Designing a nanobody against a DUF5071 domain-containing protein from Lachnospiraceae

Target sequence: MGTDIDTIFKMLSWNSSEKEQLRGIDEAKKIEYLSVLFQPIEDKSVWENCAKVISSKSDNELKKYMNNMFEWIKDMNWPGAFDIYARIKRMNVDCIMENYIYAIKIALKYQDINWLDYLSGLIENPEVYKLLPEEYQKLMTKYYNDFWKE

Starting nanobody, numbered sequentially along the chain: QVQLVESGGGSVQAGGSLRLSCAASGSISSIHLMAWFRQAPGKGREGVAVIQGSEMYPDAVKGRFTISQDNAKNTLYLQMNSLKPEDTAMYYCAAVPRYDIGGSGFRAKNMDYWGQGTQVTVSS

Structure prediction before any mutation:
Amino acid sequence: MGTDIDTIFKMLSWNSSEKEQLRGIDEAKKIEYLSVLFQPIEDKSVWENCAKVISSKSDNELKKYMNNMFEWIKDMNWPGAFDIYARIKRMNVDCIMENYIYAIKIALKYQDINWLDYLSGLIENPEVYKLLPEEYQKLMTKYYNDFWKE
Amino acid sequence: QVQLVESGGGSVQAGGSLRLSCAASGSISSIHLMAWFRQAPGKGREGVAVIQGSEMYPDAVKGRFTISQDNAKNTLYLQMNSLKPEDTAMYYCAAVPRYDIGGSGFRAKNMDYWGQGTQVTVSS
Repeated sequence: MGTDIDTIFKMLSWNSSEKEQLRGIDEAKKIEYLSVLFQPIEDKSVWENCAKVISSKSDNELKKYMNNMFEWIKDMNWPGAFDIYARIKRMNVDCIMENYIYAIKIALKYQDINWLDYLSGLIENPEVYKLLPEEYQKLMTKYYNDFWKE
Repeated sequence: QVQLVESGGGSVQAGGSLRLSCAASGSISSIHLMAWFRQAPGKGREGVAVIQGSEMYPDAVKGRFTISQDNAKNTLYLQMNSLKPEDTAMYYCAAVPRYDIGGSGFRAKNMDYWGQGTQVTVSS
């Protein structure tokens, strides 16, 4: 009999002790339906530890959640966003390109400049850059060059 | 709040190393994200390292600079290796608290707390 989801999320909170958070992470790694771990809207205090659990999963387990992964990096000040970003960068290119192109398209549609900034970082991988449509290669290069400057 | 105090700056020859420290005090359990910025004379301020669990770096310092935290000492570090004259700048520590998350990222304008800075000078 596993620990119920509400108890796991209580342990995952920033407000729980370090020992409880580590136990919560261990319990959350057993969760099969990963969708519950993606930015649980009720409580941002659990997001960082949820991202750690998600980051521990294989490329195969994560590939169907790639839209959720890219959504999480819309604001790099969101808890867990750095871990999710690093995890995306470690994924096999085949797992990410369709969703990456989709995220760029949506960010352009809504003029989400911050999201475009963060998305541009993926062109550090030459295989990612090469697989982008030419118009997106140019666009991402522009954002990438300006990313860290004020 | 939170108070941030940088140290470890100084003068060094090109190719040398320095380790900057940023001691945090006050309501430090509320800190969510920490970063190092730099500003050279006559230039804008730019990010050089940021940490929130994982780290990120611009190309200009990647592989040469390493950000790290020592939670027991509430101290942020910037290890700077293979220093170049273009690394000459005032270096600032900055932080975002947990009560100000969701504020569009880790740019200078998003930082709530700043140190006073420490000068790094790299001579040819």

All structures and binding effects here were computed, not measured, so however plausible, they remain predictions.

Candidate 1. The starting design was the first parent sequence, the best design so far on which each candidate was built. The swap A108R changed a CDR3 alanine that lay against target E150 and hydrogen-bonded to it through the binder's backbone. With A108R in place, the binder was predicted to underperform the parent sequence. Arginine kept those contacts but formed no salt bridge, and backbone bonds from binder R45, G47 and S104 disappeared. The long side chain may have disturbed its neighbours' fit.

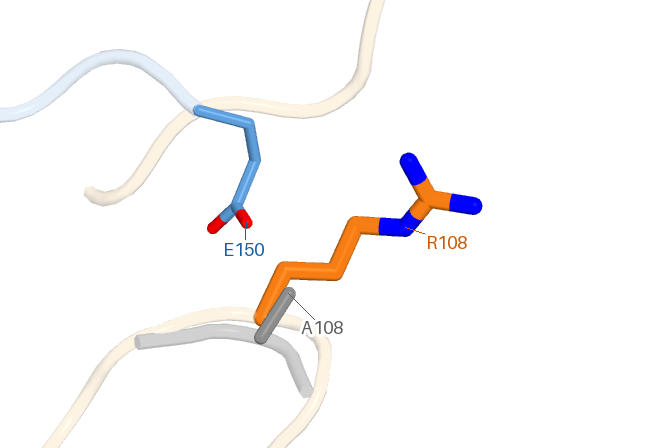
A108R beside target E150, with the old side chain in gray, the new one in orange and target residues in blue. Here and below, any dashes link polar atoms that lie close in one sampled model; a bond that most other predictions lack is treated as absent in the text.

Candidate 2. H32R and S54G came together. In CDR1, H32 had bonded to the backbone of target N77 and rested on P79; in CDR2, S54 had touched target F82 and bonded to D83. The variant's predicted affinity decreased. Arginine added contacts with target W14 and N77, whereas glycine scarcely reached F82 and lost the D83 bond. Removing that side chain may have outweighed arginine's gains, though neither swap was tested alone.

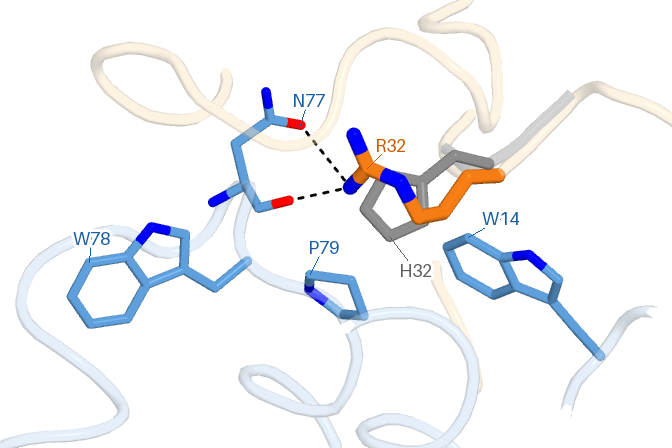
H32R with target W14, N77, W78 and P79.

Candidate 3. M56L altered a CDR2 methionine nestled against the target's aromatic F82, Y85, F147 and W148. The computed consequence was preserved binding, and the parent sequence was retained. Leucine kept all these contacts except F147. Either hydrophobic side chain apparently covered the patch adequately.

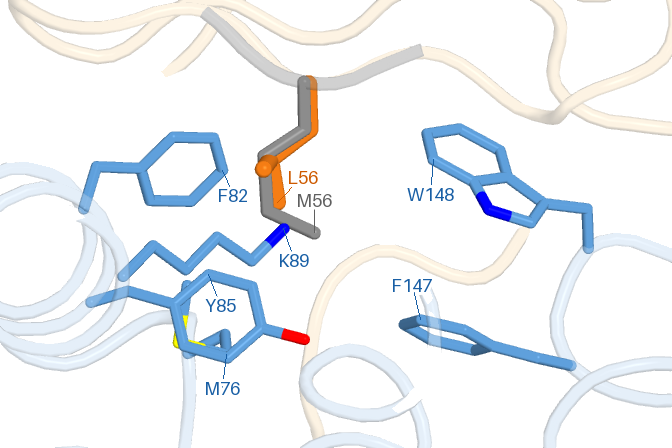
M56L among target M76, F82, Y85, K89, F147 and W148.

Candidate 4. S54Y replaced the CDR2 serine that touched target F82 and hydrogen-bonded to D83. In the prediction, this variant bound more strongly than the parent sequence and succeeded it. Tyrosine gave up the D83 bond but lay along a target helix at F82, Y85 and A86, while binder Q52 gained a bond to target E48. Covering the helix with a broad ring probably repaid the hydrogen bonds lost here and elsewhere.

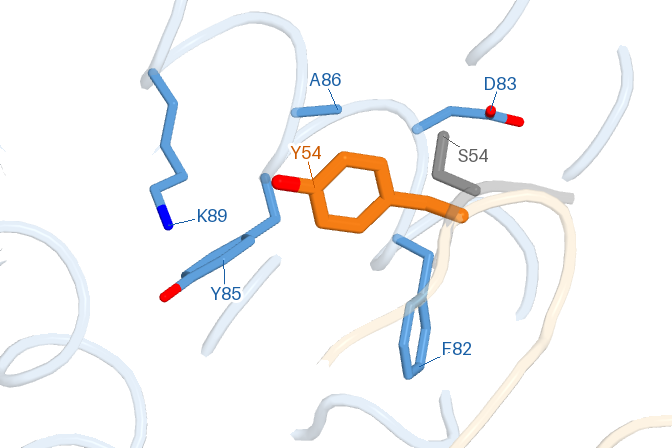
S54Y with target F82, D83, Y85, A86 and K89.

Candidate 5. Y57D changed a CDR2 residue that only grazed target W148, and G103P changed a CDR3 glycine whose backbone bonded to target D75. With both in place, the binder was predicted to fall far short of the parent sequence. No reliable bound arrangement emerged. Proline lacks a backbone NH and restricts loop shape, which could have spoiled the approach to D75, but losing the tyrosine could also have mattered.

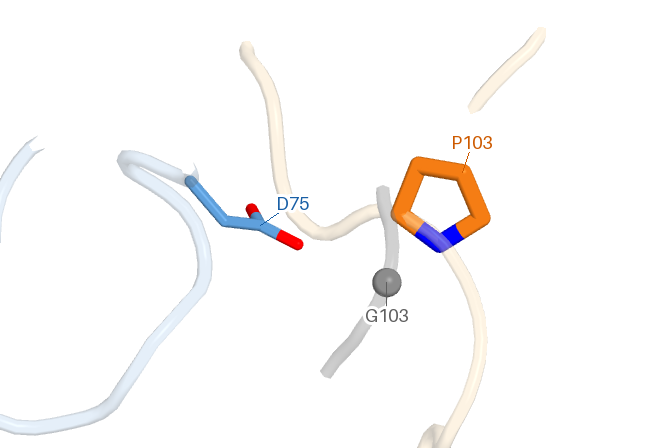
G103P near target D75, with the variant laid onto the parent's pose.

Candidate 6. I31F was paired with Q52H. I31, in CDR1, had no consistent target contact, while Q52, in CDR2, had bonded to target E48 and leaned on F82. The variant's computed affinity dropped sharply. F31 likewise found no stable partner. Histidine kept F82 but lost the E48 bond, and binder Y54 slipped off F82. A new salt bridge from binder R98 to E48 evidently did not compensate. Glutamine's flexible amide may have fitted better, although I31F could share the responsibility.

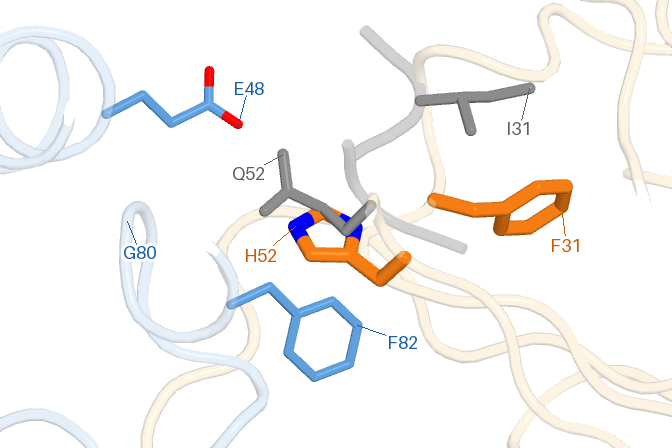
Q52H and I31F, with target E48, G80 and F82.

Candidate 7. P58W replaced a CDR2 proline resting on target W148, and D100N neutralized a CDR3 aspartate that brushed target N77. The predicted consequence was strengthened binding, so both swaps entered the parent sequence. Tryptophan packed against target F147 and W148 and bonded to the F147 backbone; N100 remained marginal. Binder D59 now made a backbone bond with W148, while framework R45 and G47 lost theirs to the target's tail. The added aromatic packing was a plausible explanation, but a contribution from removing the charge could not be excluded.

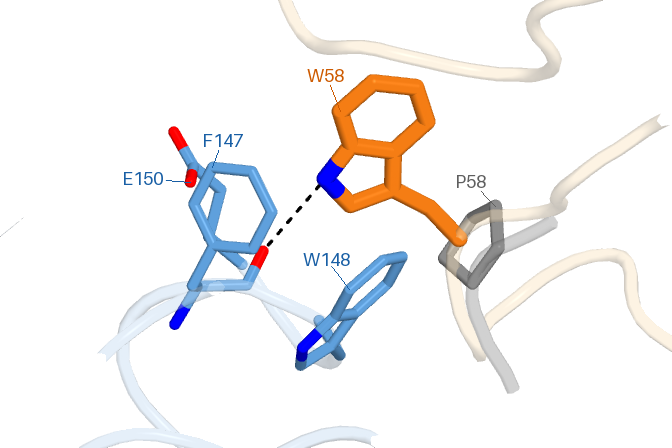
P58W with target F147, W148 and E150.

Candidate 8. Y54F trimmed the hydroxyl from the CDR2 ring, then lying on target F82, D83 and A86. Alongside it, I101D changed a CDR3 isoleucine packed against target W14, K44 and P79. The variant appeared in the model to bind far less strongly than the parent sequence. Phenylalanine preserved the ring's contacts, but aspartate held none steadily. This pointed toward I101D, since a short, charged side chain is a poor substitute on a largely nonpolar surface.

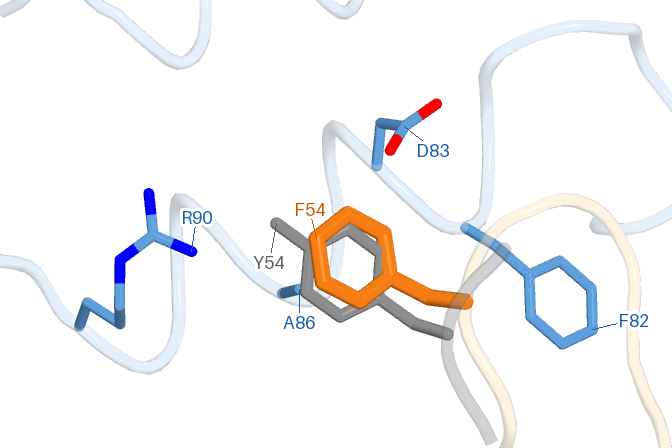
Y54F with target F82, D83, A86 and R90.

Candidate 9. L33I reshaped a CDR1 leucine touching target F82. S104G removed a CDR3 side chain where the binder's backbone bonded to target D75, N114 and Y118. With these swaps, the binder was predicted to outperform the parent sequence, and both were carried forward. Isoleucine reached target N77 as well as F82. Glycine kept the D75 and Y118 bonds but not the one to N114; binder G103 also lost its D75 bond, and Y54 left F82. Better packing at 33 or an easier turn at 104 might have been responsible, but the contacts did not settle it.

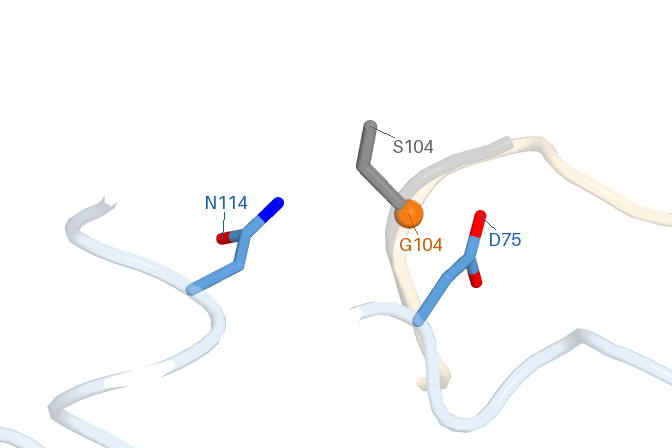
S104G with target D75 and N114.

Candidate 10. Q52F replaced the CDR2 glutamine that bonded to target E48 and touched F82, while G104Y replaced the CDR3 glycine bonded to target D75 and Y118. Predicted affinity fell steeply, and the binder could not be placed with confidence. Phenylalanine cannot supply glutamine's hydrogen bond, and tyrosine may have crowded a turn that had accommodated serine and glycine. Either could have accounted for the loss.

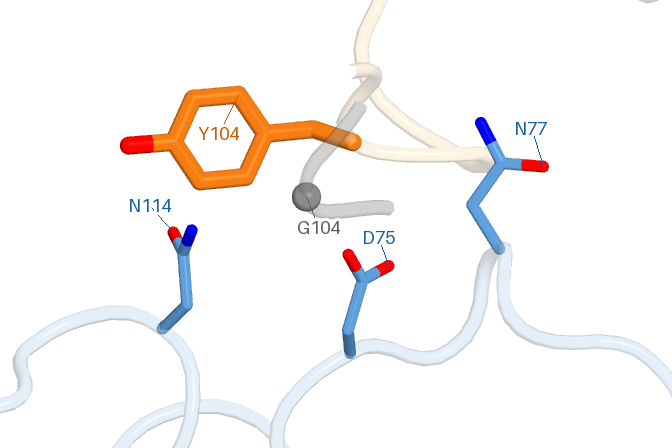
G104Y near target D75, N77 and N114, with the variant superimposed on the parent's pose.

Candidate 11. I33S, made alone, changed the CDR1 isoleucine packed on target N77 and F82. The modelled consequence was greatly weakened binding. Serine lost F82 and hardly reached N77, and binder Q52 lost its bond to target E48. Since leucine and isoleucine had both contacted F82, this position seemed to need hydrophobic bulk, perhaps also to support neighbouring residues.

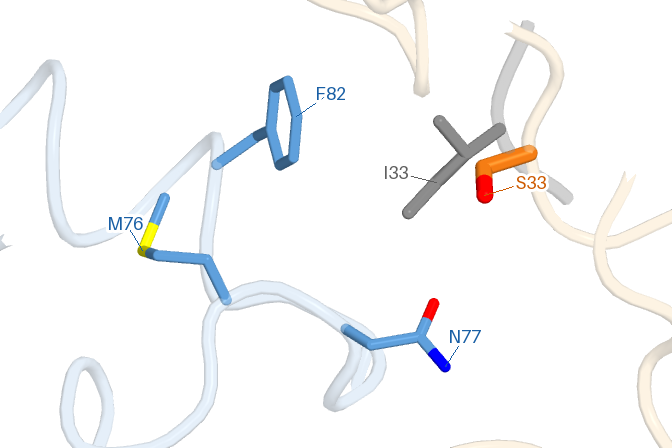
I33S with target M76, N77 and F82.

Candidate 12. D59S came with R98E. In CDR2, D59 had bonded to target Y144 and the W148 backbone and touched K149, despite sitting near the like-charged E124. In CDR3, R98 had lain on target W14. The computation suggested much weaker binding than for the parent sequence. Serine retained only packing on Y144, glutamate left W14, and binder W58 lost F147. Binder R45 and G47 regained their backbone bonds. Any relief of charge repulsion was apparently outweighed by the lost contacts, though the two swaps could not be separated.

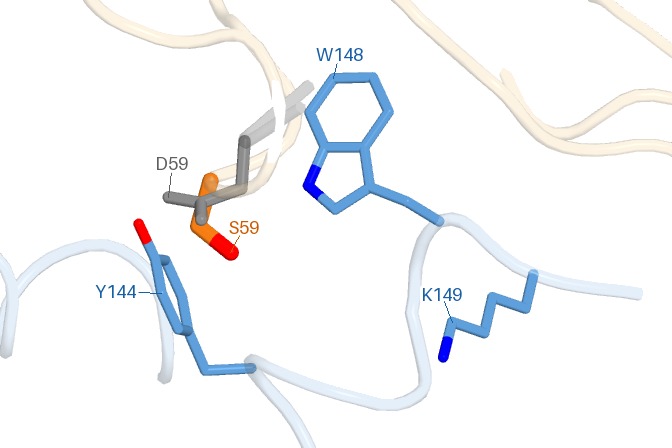
D59S with target Y144, W148 and K149.

Candidate 13. H32M changed the CDR1 histidine bonded to the backbone of target N77. F106Y added a hydroxyl to the CDR3 ring surrounded by target M76, F82, Y118, F147 and W148. So altered, the binder was predicted to perform far below the parent sequence. Its position on the target was too uncertain for contacts to be read. A hydroxyl might have been costly to bury in that pocket, and methionine could not reproduce histidine's bond, so both swaps remained suspects.

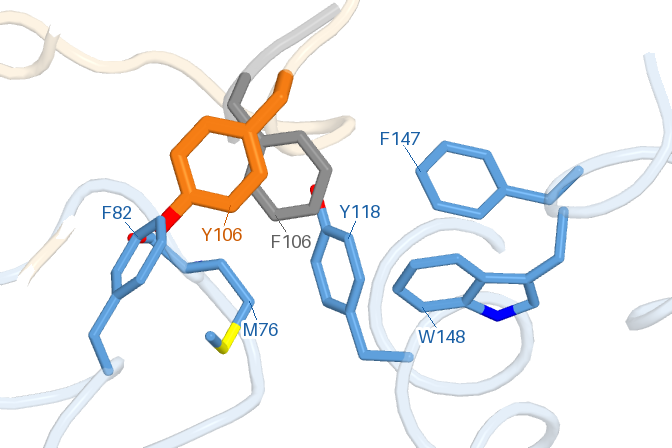
F106Y among target M76, F82, Y118, F147 and W148, with the variant overlaid on the parent's pose.

Candidate 14. G105P replaced a CDR3 glycine whose backbone bonded to target D75. The variant's expected affinity decreased greatly. Proline packed on target N114 and Y118, but the D75 bond vanished, and binder W58 lost its hold on target F147. The missing backbone NH and stiffer loop probably cost more than the new packing returned.

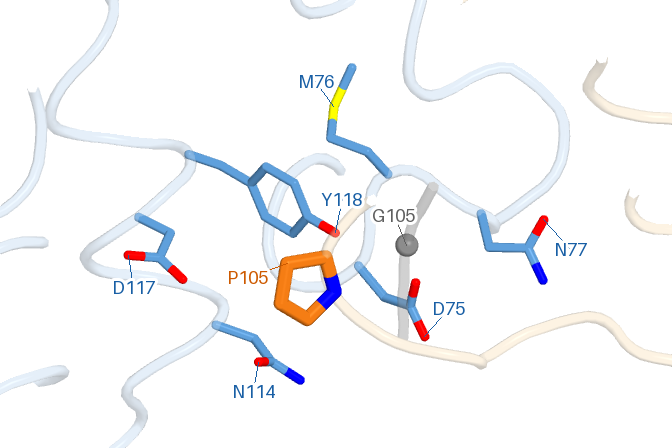
G105P with target D75, M76, N77, N114, D117 and Y118.

Candidate 15. Y54F was tried on its own, with the CDR2 tyrosine now resting on target D83 and A86. The predicted consequence was essentially unchanged binding, and the parent sequence kept its tyrosine. Phenylalanine made the same contacts, suggesting that the ring mattered more than the hydroxyl. This also strengthened the case against I101D in candidate 8, although the parent there differed slightly.

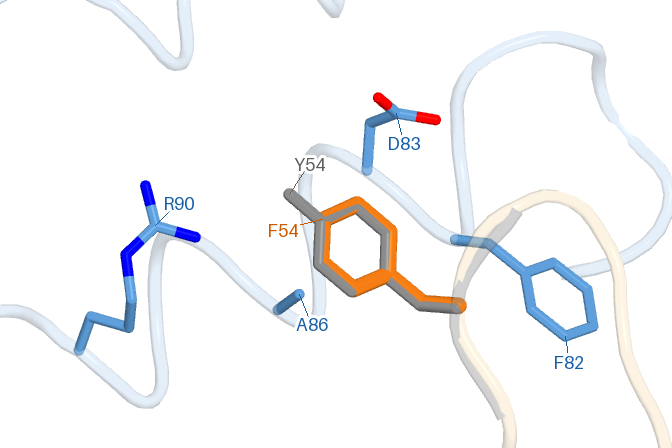
Y54F on its own, with target F82, D83, A86 and R90.

The best design overall was candidate 9, carrying L33I, S54Y, P58W, D100N and S104G. It was predicted to bind far better than the starting nanobody, with a confidently modelled interface.

Final sequence: QVQLVESGGGSVQAGGSLRLSCAASGSISSIHIMAWFRQAPGKGREGVAVIQGYEMYWDAVKGRFTISQDNAKNTLYLQMNSLKPEDTAMYYCAAVPRYNIGGGGFRAKNMDYWGQGTQVTVSS

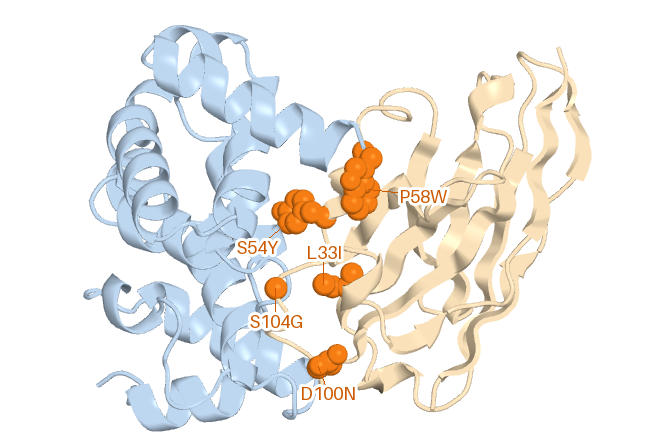
The final complex, with the target in pale blue, the binder in pale orange and side chains that differ from the start as orange spheres.

The predictions favored hydrophobic coverage of the target's F82, F147 and W148 region. On the binder, this meant isoleucine or leucine at 33, methionine or leucine at 56, and an aromatic ring at 54 against the adjoining helix. W58 and F106 completed that surface, while I101 and R98 covered target W14, although these positions were changed only in paired swaps.

Around this core, the favored design kept a small residue at 104 and glycine at 105, presenting backbone to target D75. Binder H32, Q52 and D59 hydrogen-bonded to target N77, E48 and Y144, respectively, and the untested K62 and R107 formed salt bridges with target E124 and D117. The clearest things to avoid, by these predictions, were serine at 33, proline at 105 and, less severely, arginine at 108. Paired swaps also cautioned against charge at 101, proline at 103, bulk at 104, rings at 52 and a hydroxyl at 106.